# Shaping a minibinder for a YgiT-type zinc finger protein

We begin with a minibinder of 73 residues, made of four helices and their connecting loops. The predictions give it no definite seat on its target, a YgiT-type zinc finger protein from Bacillaceae.

Here is the starting design: SLTIKERAKEIAEIIKNSEDPALIFFDFSGFKSKEEIEELNREILEELKDNPEKMKIVKKNFRKNMKRWLARQ

And here is the target, which may be one domain of the full protein: MAAVKERTPTMVQCPCSCGSEMKQTVGTVVHKINGKQIKLHNIPHYECSDCGTIEYNIKQVKVTPLLRYALRHDLNEVDYIDFQKNH

Co-folded model of the target and the binder:
């Protein structure tokens, strides 16, 4: 059905050598940027349980604007759902 | 909505300031063409031209993720 938005994959292959599949999930991801840890809550991402690799779908998840927002406002954590409602 | 160039500037800013840029990967599901993805990568690398270490990481990650995207087409 072309009118329904194409869903992102529920599983993707990990880009590292582990060869495992990464499952789509929603949860907290921690980034280390400029000497601080920034927690992104309730953010859709792919996670590899074997190697810890994290990936985002760049077309559907606004992770970069969220991280930029956290850096500009000196925040240690931000909620993706709240960010989407207010931005 | 951001243009490709605007999106590249935001991505490059995060990469420039990240202590662990090799752990930040992007999935290209939803992109309609190889050309669109390649344009984004070119713009990111242009923003990083004065930072060869970060350019190397971005080139490596792009190659892996493009290969994966192509295999799914």
């Amino acid at each position: 059905m072309a009118a329904v938005k194409e869903r992102t994959p529920t599983m993707v292959q990990c880009p590292c050598s582990c060869g495992s599949e990464m499952k789509q999930t929603v949860g907290t991801v921690v980034h280390k940027i400029n000497g601080k840890q920034i927690k992104l809550h309730n953010i859709p991402h792919y996670e590899c349980s074997d190697c810890g690799t994290i990936e985002y779908n760049i077309k559907q998840v606004k992770v970069t604007p969220l991280l930029r927002y956290a850096l500009r406002h000196d925040l240690n954590e931000v909620d993706y759902i709240d960010f989407q409602k207010n931005h | 909505s951001l243009t490709i160039k605007e999106r590249a500037k935001e991505i490059a800013e995060i990469i420039k300031n990240s202590e662990d840029p090799a752990l930040i990967f992007f999935d290209f599901s939803g992109f309609k063409s190889k050309e669109e993805i390649e344009e984004l990568n070119r713009e990111i690398l242009e923003e990083l031209k004065d930072n060869p270490e970060k350019m190397k990481i971005v080139k490596k990650n792009f190659r892996k993720n493009m290969k994966r995207w192509l295999a799914r087409q």

Every structure and outcome we discuss is a computed prediction, and none has been tested by experiment. Each variant is compared with its parent, the best design so far, and replacements always refer to the binder.

## 1. F31I

We start in a binder loop with F31I, exchanging an aromatic ring with no known partner for a branched aliphatic side chain. The replacement is predicted to be neutral, so we keep the parent. The binder still has no settled position, leaving no contacts to interpret.

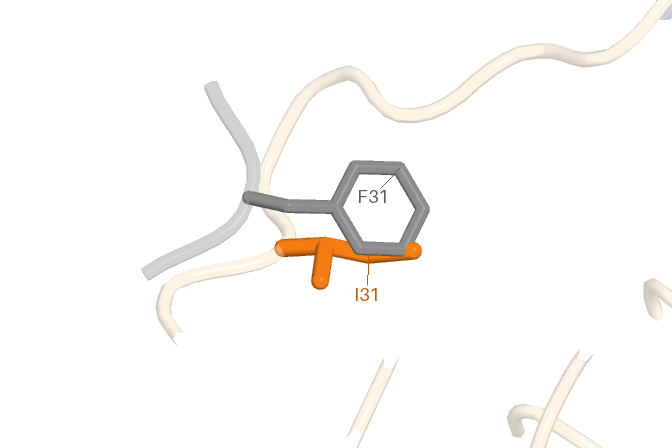
F31I is shown with the old binder laid onto the new pose, the old side chain gray and the new orange; target residues, blue in close-ups, are too distant to appear here. Each close-up shows one of several predicted models, with close polar atoms joined by dashes; only those that persist from model to model count as bonds in the text.

## 2. E10D/E19F/E36V

E10D/E19F/E36V shortens an acid in helix 1 and makes two others hydrophobic, in a loop and in helix 3. None has an established partner. Predicted affinity is lower, and the parent stays. With no reliable docking, we cannot say which replacement is responsible.

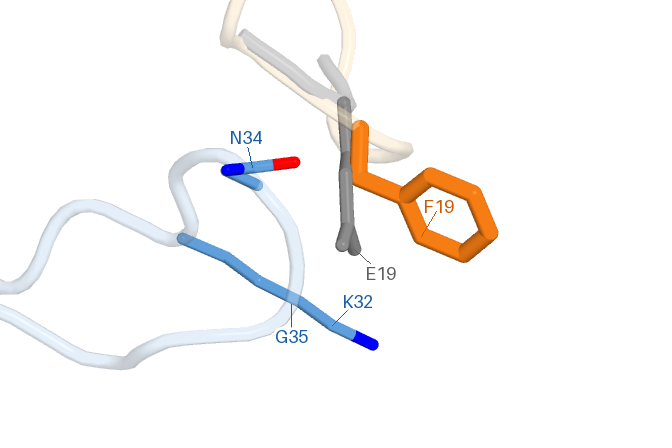
E19F is shown with target K32, N34 and G35.

## 3. E10V

Now take E10V alone, putting a small hydrophobic residue in place of that helix 1 glutamate. This is predicted to weaken binding, and we leave it behind. Valine is a poor helix former, which might contribute, but the binding geometry remains too uncertain to offer an explanation.

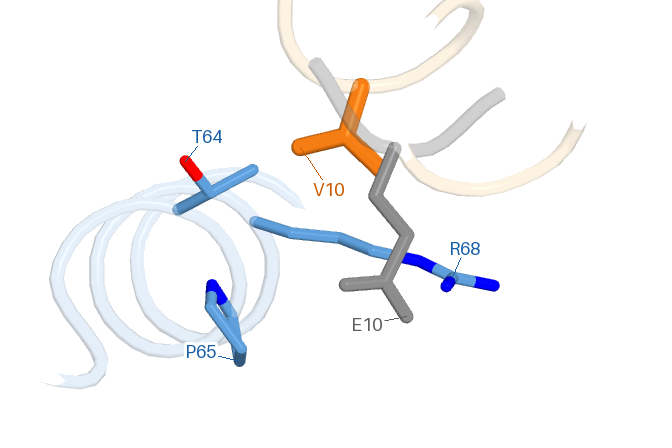
E10V is shown with target T64, P65 and R68.

## 4. F26Y

In helix 2, F26Y adds a hydroxyl to a ring whose partners we cannot assign. The prediction is deleterious, so the starting design remains the parent. Burying a hydroxyl can be costly, though without a dependable pose that is only a guess.

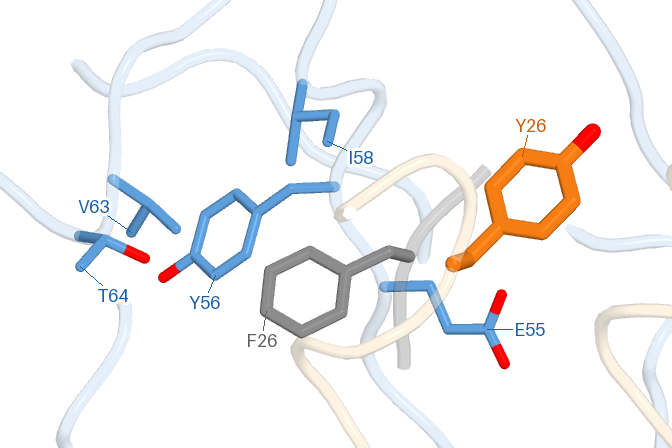
F26Y is shown with target E55, Y56, I58, V63 and T64.

## 5. F28W/R68Y

F28W/R68Y enlarges a ring in helix 2 and trades a positive charge for a ring in helix 4. Neither old residue has defined contacts. The pair is predicted to weaken binding and is dropped. The binder's placement stays unresolved, and so does the cause.

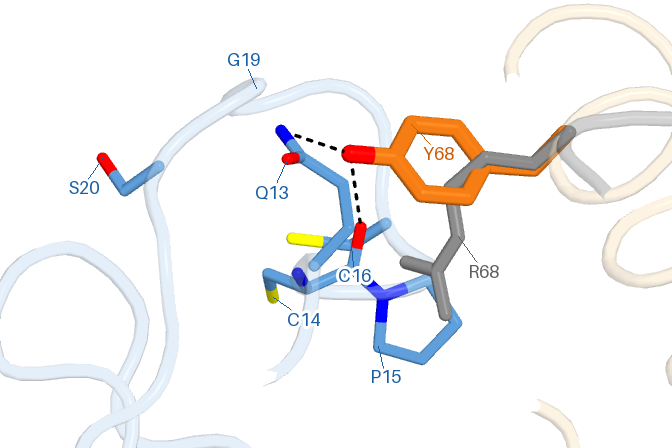
Binder R68Y is shown near target Q13, C14, P15 and C16, with the old binder laid onto the new pose.

## 6. D27S/S29Q/K32D

D27S/S29Q/K32D changes three polar residues in helix 2 and the following loop, all without assignable partners. Predicted affinity is higher, and this becomes the parent.

We now have a defined pose. Binder S27 rests against target E55 and hydrogen bonds to it through both backbone and side chain. Binder Q29 lies against target P9, V12, Y46 and N57, while binder D32 only grazes target K5. Removing an acid beside target E55 may relieve repulsion, and glutamine reaches farther than serine, but we cannot divide the credit.

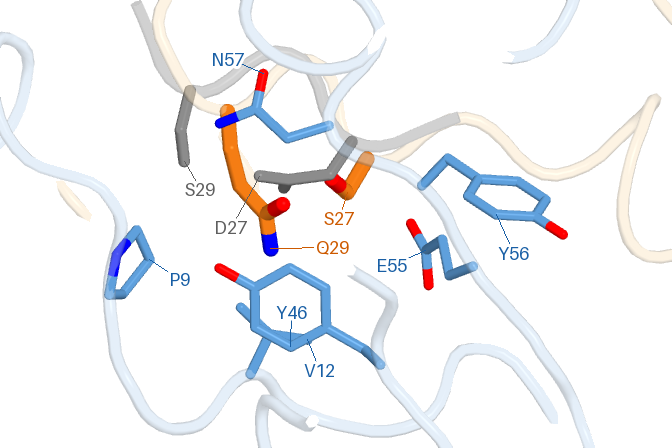
D27S and S29Q are shown with target P9, V12, Y46, E55, Y56 and N57.

## 7. E10I

Back in helix 1, E10I replaces a glutamate that touches target T64 and R68 and forms a salt bridge with the latter. The replacement is predicted to strengthen binding, and we carry it forward.

The pose shifts, with isoleucine against target T64, P65 and R68. Binder I14 moves from target L67 to L71, binder R7 meets target K59, and binder N17 rearranges its hydrogen bonding with target N34. Nonpolar packing on this target helix plausibly outweighs the salt bridge. Why did valine differ? It is smaller, and it was tried in a parent with no settled pose.

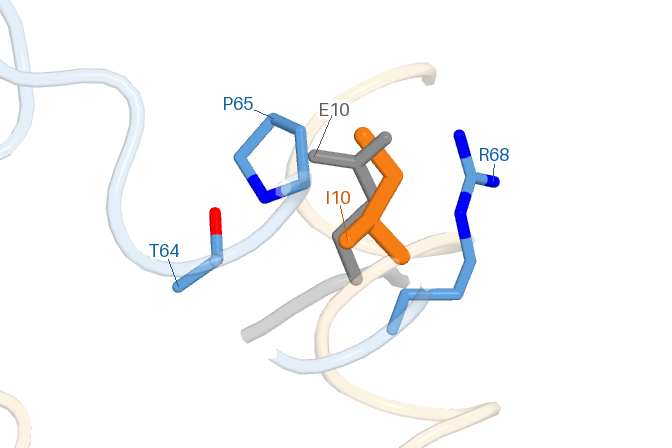
E10I is shown with target T64, P65 and R68.

## 8. I10Y/I11A/F26H

I10Y/I11A/F26H alters three binder residues that all touch target T64, with I10 also covering target P65 and R68. Predicted affinity is far lower, and the parent stands.

The tyrosine keeps the same partners, but the alanine hardly reaches target T64, and the histidine contacts target E55 instead. Binder I14 slips back from target L71 to L67. Thinner hydrophobic packing around target T64 is a likely cause, although no single replacement is isolated.

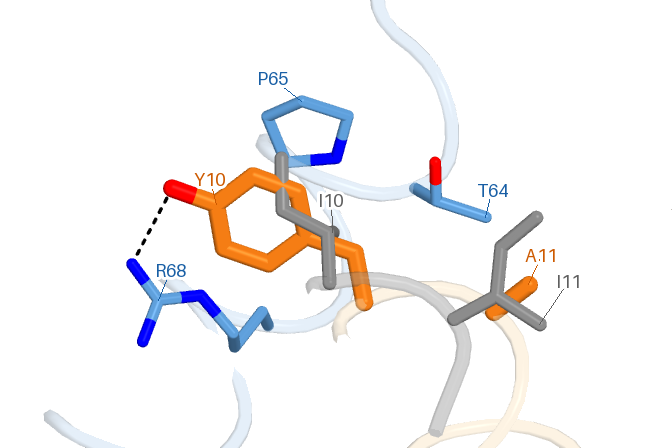
I10Y and I11A are shown with target T64, P65 and R68.

## 9. I10L

I10L moves only the branch point of the side chain lying on target T64, P65 and R68. It is predicted to be deleterious, so isoleucine stays.

Leucine reaches those same residues, but its neighbors change. Binder E13 loses its salt bridge to target R72, and binder I14 leaves target R68 and L71 for L67. The shape at binder position 10 seems to set how the rest of helix 1 lies.

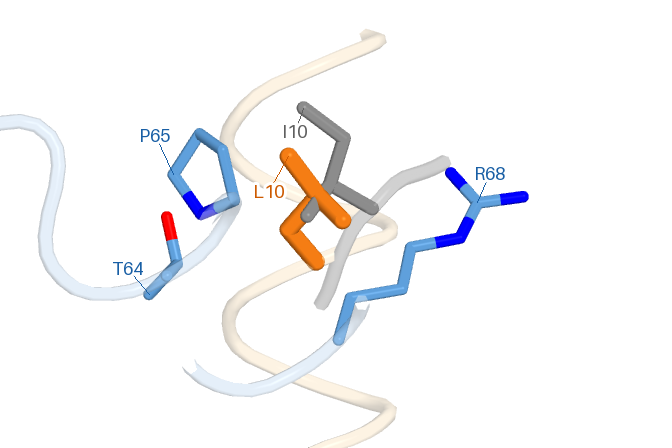
I10L is shown with target T64, P65 and R68.

## 10. E19D/D20Y

E19D/D20Y takes us to the loop after helix 1. Binder E19 hydrogen bonds through its backbone to target N34, while binder D20 has no lasting target contact. Together they are predicted to be beneficial replacements, and both enter the parent.

Binder D19 keeps the backbone bond and also nestles against target N34, which a shorter side chain may suit. The tyrosine finds no regular partner, but it could influence the loop's shape or charge, so either replacement may matter.

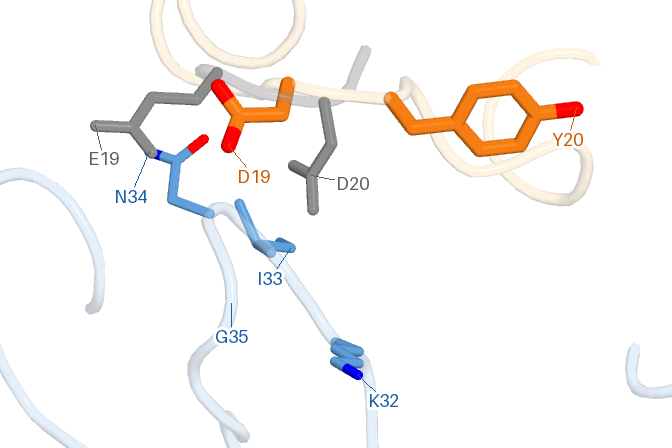
E19D and D20Y are shown with target K32, I33, N34 and G35.

## 11. I24L

In helix 2, I24L rebranches a side chain that leans on target H31 and Y56. Predicted affinity rises, giving us a new parent.

Curiously, the leucine makes no persistent target contact, while binder E13 gains a salt bridge with target R68. The local contacts do not explain the result. Leucine's greater preference for helices, or a small adjustment of the binder's seating, might contribute.

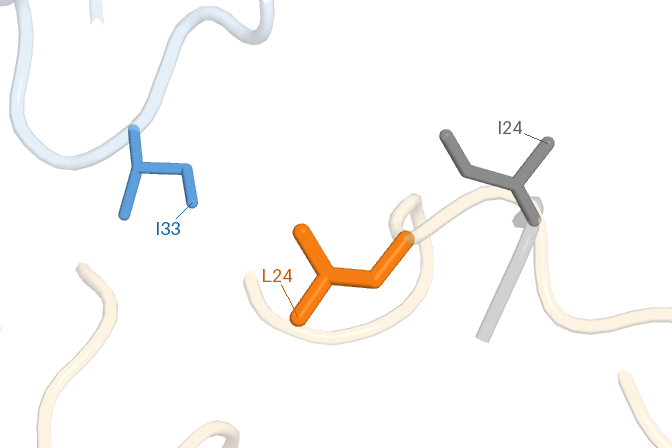
I24L is shown near target I33, with the old binder laid onto the new pose.

## 12. N17Y/F28I

Consider N17Y/F28I. Binder N17, in helix 1, makes a backbone hydrogen bond to target N34, and binder F28, in helix 2, has no consistent target partner. The variant is predicted to weaken binding, and we set it aside.

The tyrosine gives up that bond and lies on target L71, while the isoleucine just brushes target Y56. Binder D19 loses a hydrogen bond to the target N34 backbone, and binder S27 exchanges target E55 for I58. New packing, including binder L23 on target H31, apparently fails to repay the lost hydrogen bonds.

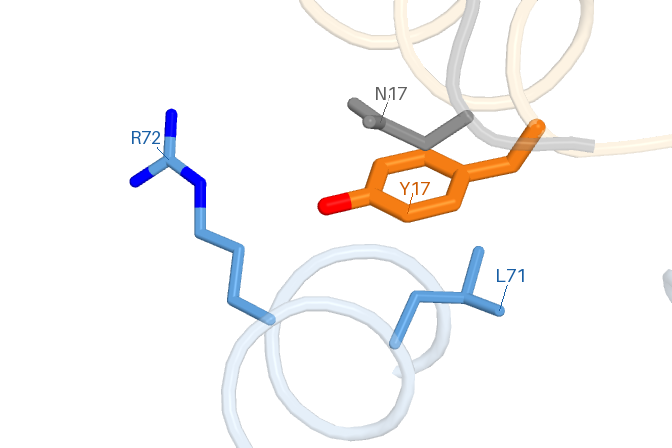
N17Y is shown with target L71 and R72.

## 13. F31T

F31T puts a small polar residue in the loop where phenylalanine covers target I58 and K59. This is predicted to weaken binding greatly, and we retain the parent.

The binder no longer docks in any definite way. Threonine probably offers too little nonpolar surface for this patch. The neutral prediction for F31I is compatible with that, since isoleucine is hydrophobic and its parent had no defined pose to lose.

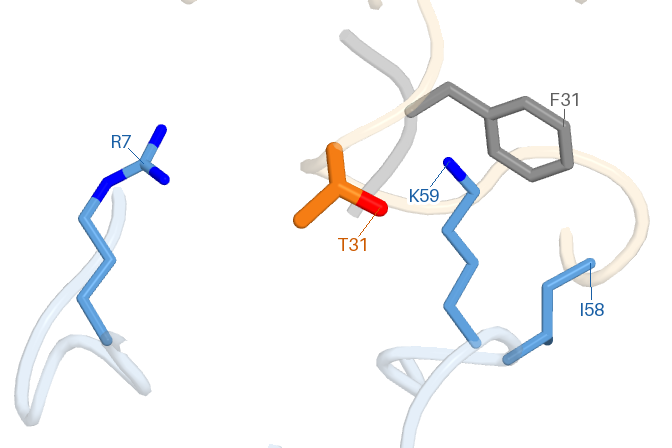
F31T is shown near target R7, I58 and K59, with the variant laid onto the earlier design's pose.

## 14. F25Q/S27H

F25Q/S27H changes two contacts in helix 2. Binder F25 sits against target H31, Y56 and L67, and binder S27 touches and hydrogen bonds to target E55. Predicted affinity is higher, and we adopt both replacements.

Neither new side chain holds a steady contact with the target. Instead, binder F26 takes up target H31 and Y56, and binder Q29 gains a backbone-to-backbone hydrogen bond with target I58. The segment may fit better in this arrangement, though we cannot tell which replacement brings it about.

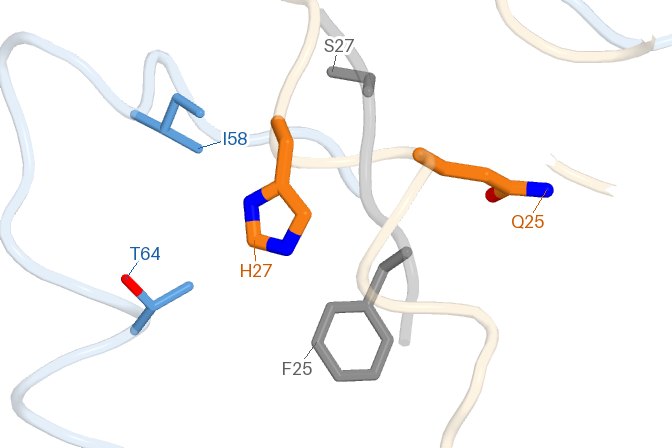
F25Q and S27H are shown near target I58 and T64, with the old binder laid onto the new pose.

## 15. I11L/I14V/N17Y

I11L/I14V/N17Y runs along helix 1. Binder I11 touches target T64, binder I14 spans target T64, R68 and L71, and binder N17 bonds to target N34. The combination is predicted to be strongly deleterious and is discarded.

Leucine retains target T64 and tyrosine pairs backbones with target N34, but valine reaches only target R68. Binder E13 loses its salt bridge to that arginine, and binder D19 loses its backbone bond to target N34. Reduced packing could contribute, but the replacements are confounded.

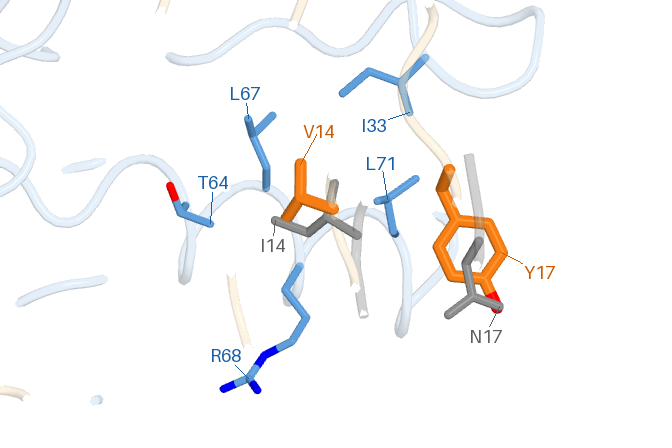
I14V and N17Y are shown with target I33, T64, L67, R68 and L71.

## 16. N17Y

Here N17Y comes alone, replacing the asparagine whose backbone bonds to target N34. Predicted affinity falls steeply, and the parent is unchanged.

The backbone bond survives, while binder F26 loses contact with target H31, which scarcely explains so large an effect. All three variants containing N17Y lower predicted affinity, so a bulky ring may fit poorly at this end of helix 1. It could account for the previous result without any harm from I11L or I14V.

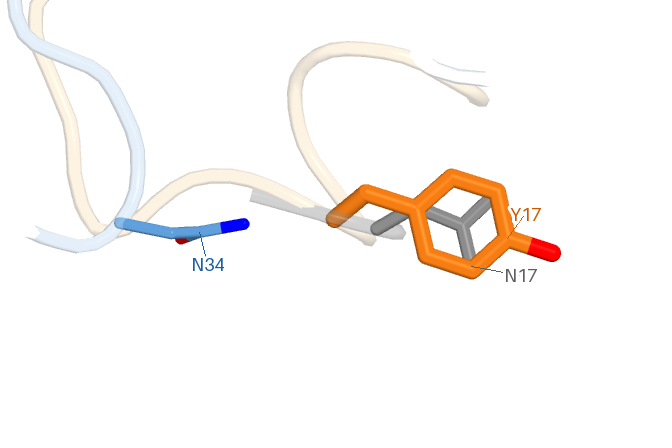
N17Y is shown with target N34.

## What this target wants

The best design is variant 14, with predicted affinity far higher than at the start. Relative to the starting design, it carries E10I/E19D/D20Y/I24L/F25Q/D27H/S29Q/K32D.

Its sequence is: SLTIKERAKIIAEIIKNSDYPALLQFHFQGFDSKEEIEELNREILEELKDNPEKMKIVKKNFRKNMKRWLARQ

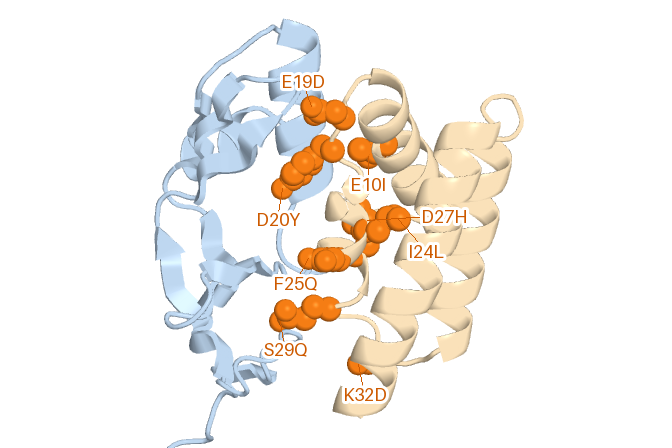
The whole final complex is shown with the target pale blue, the binder pale orange and side chains that differ from the start as orange spheres.

So what do the predictions favor? Against the target helix bearing T64, P65, R68 and L71, they favor a hydrophobic face made of binder I10, I11 and I14, with isoleucine preferred to leucine or glutamate at position 10. Beside it, binder E13 pairs with target R68 and R72. Compact polar residues, binder N17 and D19, hold target N34, largely through hydrogen bonds involving backbone atoms.

Further along, the modelled interface uses large hydrophobic side chains: binder L23 on target L67, binder F26 on target H31, I54 and Y56, and binder F31 on target I58. Binder Q29 supplies a long polar side chain for target Y46 and E55. Charged residues, whose individual contributions are untested, complete the site. Binder R7 meets target I58, binder E36 pairs with target K59, binder R68 rests on target P15, and binder R72 pairs with target E55.

The predictions argue against tyrosine at binder position 17, threonine at 31 and, on evidence from the undocked start, valine at 10 and tyrosine at 26. They also favor some replacements that surrender direct contacts, at binder positions 24, 25 and 27, so judge each replacement by what happens across the whole interface.